Q: The target is a flavin reductase from Actinomycetota: MLDRTARFRSLMARCATGVVVVTTVVDGFDHAMTANSFTSVSLDPEMVLFCVQKDSRFHEAISVAPRWTVNLLAADQADAARWFAERGRPLERQMQVVEHTRDEDGIPALDGSLGYLSCTTEAIYPGGDHSIVVGRVDRIVQGDHAAEALVFFERRLTGL
The starting minibinder is: SEMREYVLKILEEIRNGEEVEELSEDEVYEILIFMMKNGFLKKDMDLVAEHFGIESEDSDWYLSFYYGYDPKKNQ

Computed backbone of the complex, before any changes:
């Protein structure tokens, strides 16, 4: 029998989502975080959002970094999704385990993704134990159109 | 607590090869979340997950992603 909080977790596990890795640079260090809270917000201007836990290392970085990328993960990138969700991973070398390039602002962009967005922070809103980071899209880079998406569903990473 | 006593009962039944009540995947995850928050060892959490057919890699990922669980530290 599930109480109210457990029922919330149960239902949210059935809300299938894409998976992204958000990256930025602060004081010469690369920062990255896996998120499944990504969505589009606006077409004019082009805007997106994601959510970040307030007590995370990434929250500190994204709160001061004006620019970041969102990398939409392909089905064969589950290992990257797992890596950038691990607590305790080293800051200095975390990007060395994945193939990547850099956008025009020197921010990491993951190779092999469905594509990535280069964004500038528009606003950060409170959302309980998370912050909601809204960004304006500066650049759009498409990946391989034949690639399948990485999906989070029923507490598992899978391909679509 | 009642939940702690229940979890300890489930663990004992699994360790002894006794019959354990059937649980849904959602119920198993609630047990794993409780165990993580209350200092149970990874080996015991794995025992529960695997008994109910959940790969420990999948449960480790879920707990790490939402709760910052580090499976390497609770050995």
């Amino acid at each position: 029998m599930l109480d109210r909080t457990a029922r919330f977790r149960s239902l949210m596990a059935r809300c299938a989502t894409g998976v992204v890795v958000v990256t930025t640079v602060v004081d010469g260090f690369d920062h990255a975080m896996t998120a499944n809270s990504f969505t589009s917000v606006s077409l004019d201007p082009e805007m997106v959002l994601f959510c970040v836990q307030k007590d995370s290392r990434f929250h500190e970085a994204i709160s001061v970094a004006p620019r970041w990328t969102v990398n939409l993960l392909a089905a064969d990138q589950a290992d990257a999704a797992r890596w950038f969700a691990e607590r305790g991973r080293p800051l200095e070398r975390q990007m060395q385990v994945v193939e990547h390039t850099r956008d025009e602002d020197g921010i990491p962009a993951l190779d092999g993704s469905l594509g990535y967005l280069s964004c500038t922070t528009e606003a950060i809103y409170p959302g309980g134990d998370h912050s909601i980071v809204v960004g304006r899209v500066d650049r759009i880079v498409q990946g391989d159109h034949a690639a399948e998406a990485l999906v989070f569903f029923e507490r598992r990473l899978t391909g679509l | 607590s009642e939940m702690r006593e229940y979890v300890l009962k489930i663990l004992e039944e699994i360790r002894n090869g006794e019959e354990v009540e059937e649980l849904s995947e959602d119920e198993v995850y609630e047990i794993l979340i409780f165990m993580m928050k209350n200092g149970f060892l990874k080996k015991d959490m794995d025992l529960v997950a695997e008994h109910f057919g959940i790969e420990s890699e999948d449960s480790d990922w879920y707990l790490s992603f939402y709760y910052g669980y580090d499976p390497k530290k609770n050995q």

A: All structures and outcomes here are computed predictions, not assay measurements.

Q: For the first round, are I33→D, W61→T and Y67→T worth making in the binder?

A: Probably not; binding is predicted to fall. Large hydrophobic side chains in helices 2 and 4 become smaller and polar, which may remove packing surface. Neither this variant nor the start has a reliable pose, so that is only an inference.

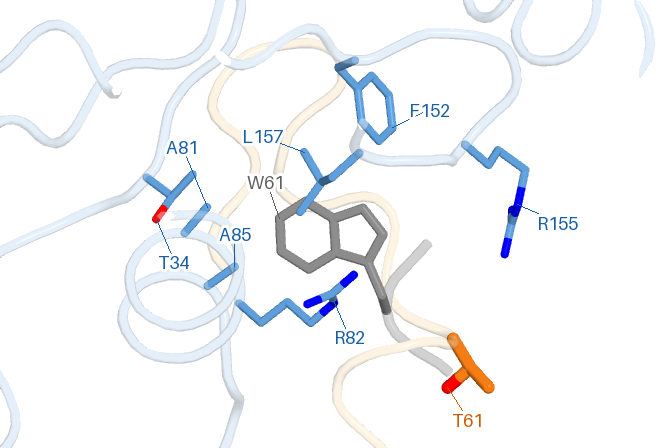
W61→T, with the old side chain gray, the new one orange, and target residues, including R82, F152 and L157, blue. These views use one predicted model apiece and draw its polar contacts as dashes; the text goes by what most predictions agree on, which may be fewer bonds.

Q: Which way does binding move with Y29→D?

A: Downward, in the prediction. An aromatic ring in helix 2 gives way to a short acid, but there are no trustworthy contacts to explain the loss.

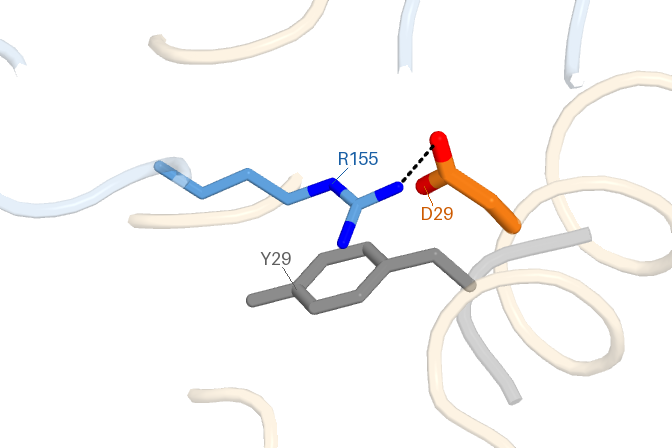
Y29→D beside target R155.

Q: If we swap in D26→T, does the binder hold on any differently?

A: Not really; predicted binding is about the same. Removing this helix 2 charge leaves the binder's placement uncertain, and the start remains the current lead.

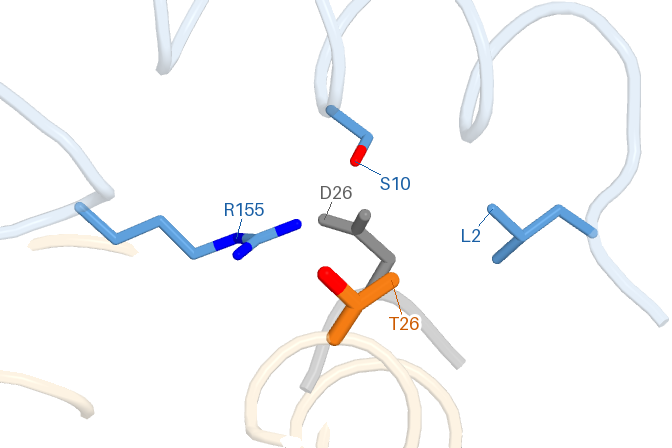
D26→T with target L2, S10 and R155.

Q: Is the combination E27→I, W61→I and Y67→D worthwhile?

A: Probably not; weaker binding is expected. Helix 4 again loses its aromatic side chains at 61 and 67. That may be the cost, but the pose is unreliable and the helix 2 substitution could also contribute.

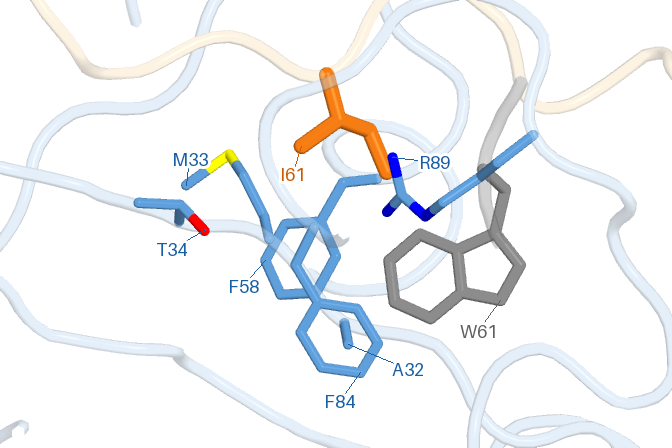
W61→I near target M33, T34 and F84, with the old binder laid onto the new pose.

Q: What is the direction of any change with Y29→L?

A: Downward: modelled binding deteriorates. Leucine keeps the position hydrophobic, so hydrophobicity alone seems insufficient to replace tyrosine. The pose is still unresolved.

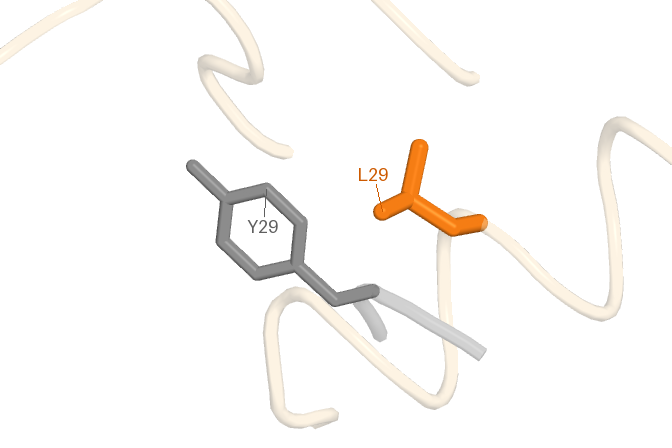
Y29→L, with the old binder laid onto the new pose and no target residue close enough to draw.

Q: Do E27→L, D58→E and D70→R alter the binder's grip?

A: Not really; it is predicted to hold much as before. Helix 2 loses an acid, helix 4 gets a longer one and a loop charge reverses, without producing a dependable pose.

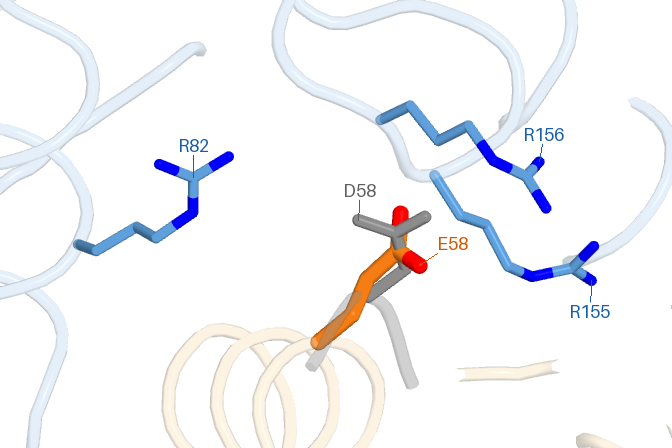
D58→E with target R82, R155 and R156.

Q: How about D58→Y alone, is that worth it?

A: Not for binding; no change is expected. This helix 4 position seems to accept a ring as readily as an acid, though its contacts cannot be assigned.

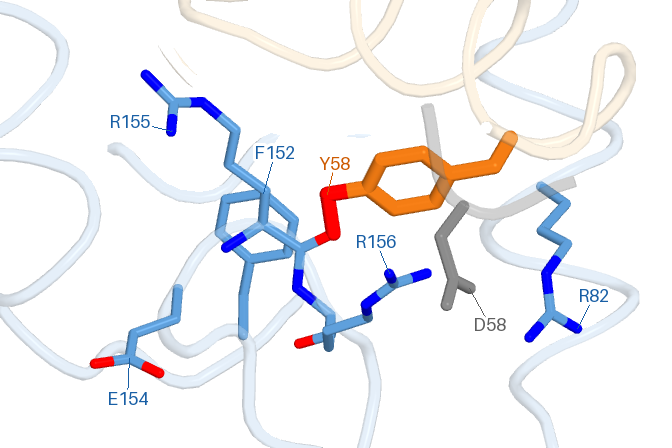
D58→Y near target R82, F152 and R156.

Q: In which direction does Y29→W take binding?

A: Neither, as computed. Tryptophan is tolerated where aspartate and leucine are not, suggesting a preference for an aromatic ring, although no firm pose supports this. The start is still the current lead.

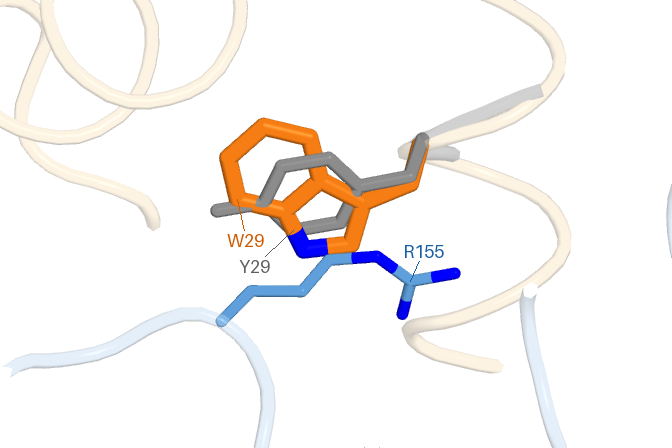
Y29→W beside target R155.

Q: With K37→E, does the binder hold the target differently?

A: Yes, it is predicted to hold on better, and this becomes the current lead. A credible pose now appears, yet binder E37, in helix 2, makes no consistent target contact. The charge reversal may suit this arginine-rich target surface, but direct contacts don't explain the gain.

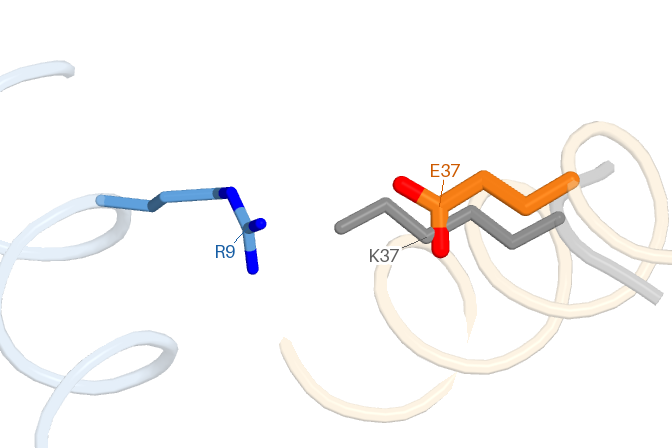
K37→E with target R9.

Q: Is W61→F worth adding?

A: Probably, yes. A large gain in binding is predicted, and the substitution is kept. The helix 4 tryptophan rests against target R82, F152 and L157; phenylalanine retains these and adds A85. Binder Y66 also gains a backbone hydrogen bond to target Q53, while binder Y62 leaves target F152. The smaller ring plausibly lets the helix seat better.

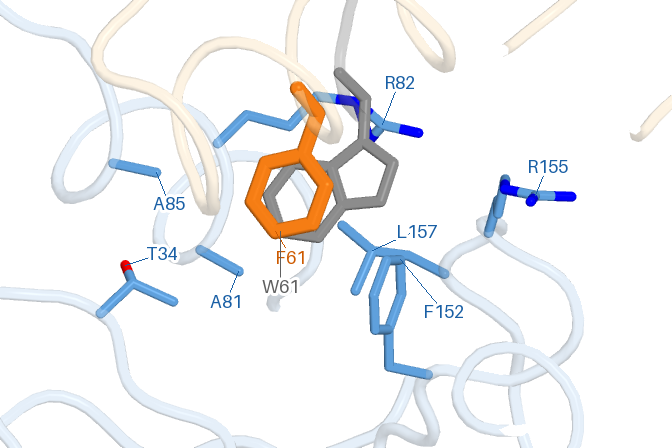
W61→F among target R82, A85, F152 and L157.

Q: For E30→M, which way does binding go?

A: Downward, by prediction, so the current lead keeps E30. This helix 2 glutamate lies against target A6 and R9, forming a salt bridge with the arginine. Methionine touches target L2 and A6 but cannot pair with a charge, a likely reason for the decline. Binder Y66 also loses its bond to target Q53, and a new salt bridge from binder K72 to target E86 apparently fails to compensate.

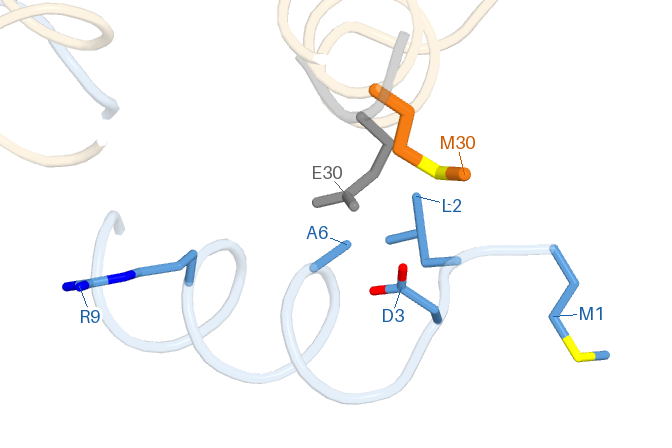
E30→M near target L2, A6 and R9.

Q: Does swapping in Y66→K change the hold?

A: Yes, the modelled hold improves, and K66 joins the current lead. In helix 4, tyrosine hydrogen-bonds to target N36, bonds through its backbone to target Q53 and leans on target F152. Lysine shows only the N36 bond here, so the contacts don't account for the improvement.

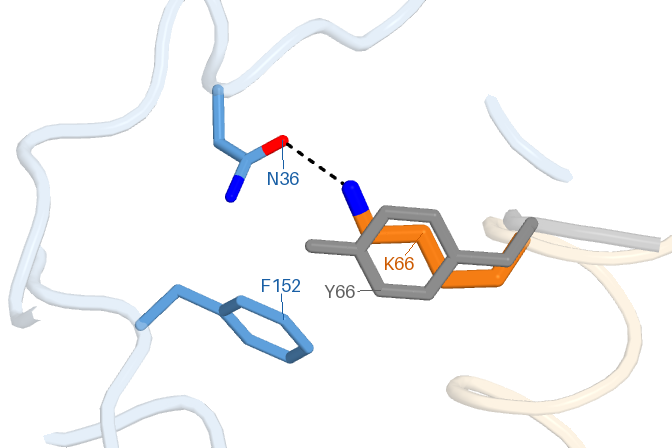
Y66→K with target N36 and F152.

Q: Would I33→Y, F65→Y and K66→M be worth making together?

A: Probably not; binding is predicted to fall sharply. Binder position 33 still touches target R9. Binder Y65 gains hydrogen bonds to target N36 but loses the packing against T34, while binder M66 gives up the N36 bond and merely grazes target Q53. Binder Y62 regains target F152. Burying a hydroxyl or losing lysine's bond could be costly, but this round cannot separate the substitutions.

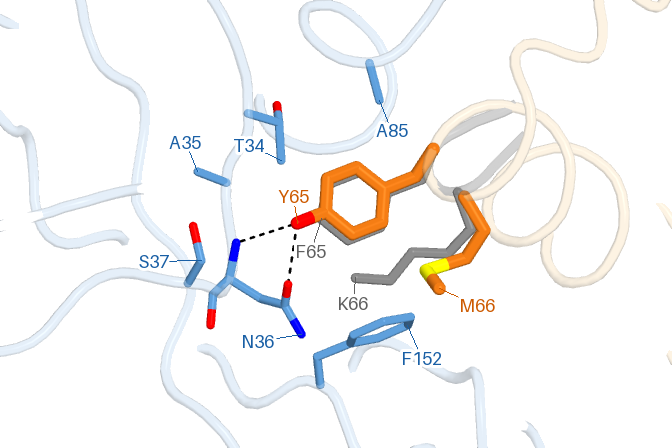
F65→Y and K66→M near target T34, N36 and F152.

Q: Where do E12→R, S56→V and F65→L send binding?

A: Upward: predicted binding improves, and all three enter the current lead. Binder positions 12, in helix 1, and 56, in helix 4, have no lasting target contact before or after. Leucine at 65 keeps target T34, N36 and F152 while releasing A35 and A85. Binder F61 now also reaches target T34 and A81, and binder Y62 meets target F152, though binder D58 loses its salt bridge to target R156. Leucine may make room for its neighbours, but it cannot be credited alone.

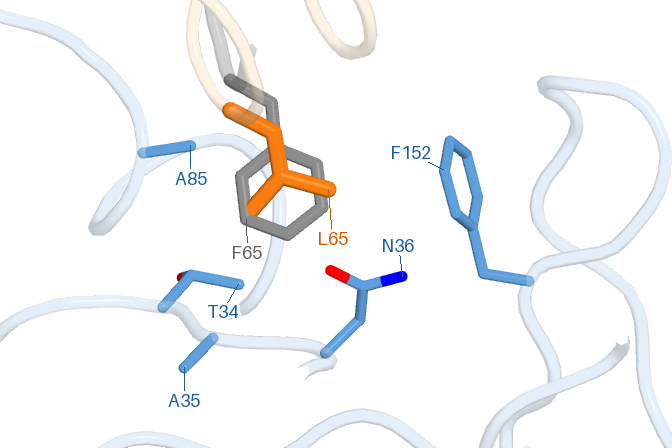
F65→L with target T34, A35, N36, A85 and F152.

Q: If we introduce E25→T, Y29→K and G68→K, is the grip any different?

A: Yes, it is predicted to be far weaker, so the current lead stands. Beforehand, binder E25 forms a salt bridge with target R156, binder Y29 lies against target R155, and binder G68, in a loop, brushes target Q53 and R87. Afterwards, the binder cannot be placed reliably. Removing an acid and adding lysines near arginines may cause repulsion, compounded by the lost ring.

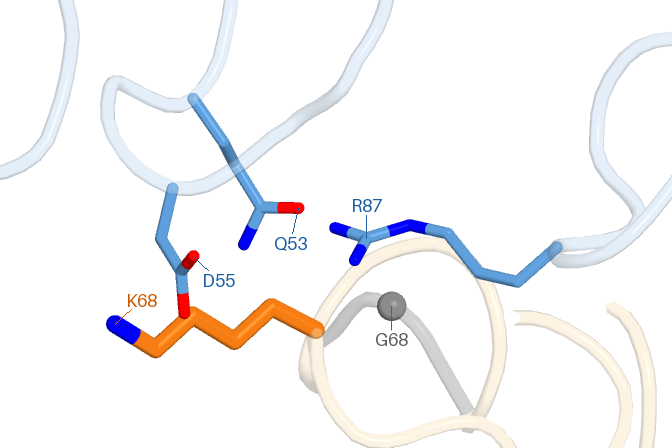
G68→K near target Q53, D55 and R87, with the variant laid onto the earlier design's pose.

Q: Is F61→W worth it in the current lead?

A: Probably not; a large drop in binding is predicted. Both rings touch target T34, A81, R82, A85, F152 and L157, but with tryptophan, binder L65 loses target N36. The extra bulk may disturb how helix 4 sits, consistent with the earlier round at this position.

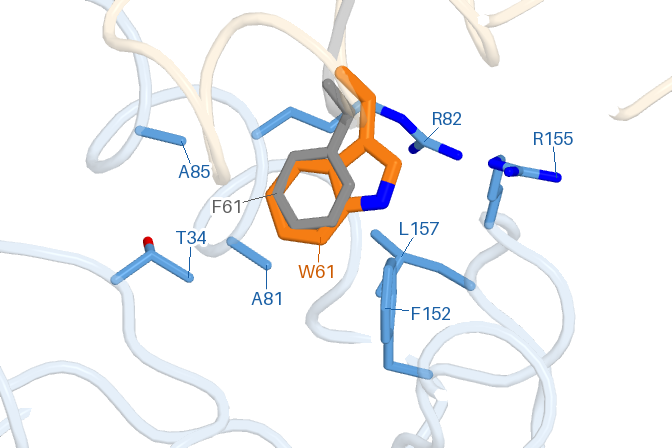
F61→W among target T34, A81, R82, A85, F152 and L157.

Q: Which design ranks best overall?

A: The one carrying E12→R, K37→E, S56→V, W61→F, F65→L and Y66→K, which has a confidently modelled interface and is predicted to bind far better than the start.
Its sequence is: SEMREYVLKILREIRNGEEVEELSEDEVYEILIFMMENGFLKKDMDLVAEHFGIEVEDSDFYLSLKYGYDPKKNQ

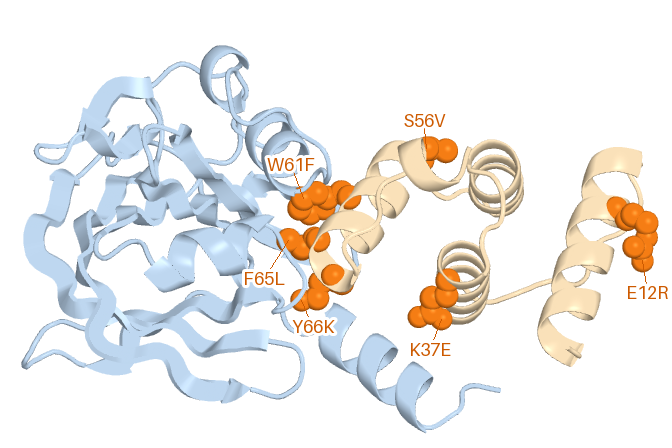
The final complex, with the target pale blue, the binder pale orange, and side chains that differ from the start as orange spheres.

Q: What does this target want from a binder?

A: On binder helix 4, the predictions favor moderately sized hydrophobic side chains. The clearest preference is phenylalanine at 61, against target R82, A85, F152 and L157. Binder Y62 and L65 extend that patch, though leucine's support comes only from a combined round. Lysine is favored at 66, bonding to target N36. Around these, binder E57 pairs with target R82, and binder Y67 hydrogen-bonds to target R9.

On helix 2, they favor acids and an aromatic ring facing the target's arginines. Binder E25, D26 and E30 pair with target R156, R155 and R9 respectively, although D26 is replaceable by threonine in the starting design. A ring suits binder position 29, beside target R155, and glutamate is preferred to lysine at 37 despite having no steady partner.

The predictions argue against tryptophan at 61, methionine in place of the acid at 30, and non-aromatic residues at 29. More tentatively, they disfavor combining tyrosines at 33 and 65 with methionine at 66, and adding lysines at 29 and 68, close to the target's arginines.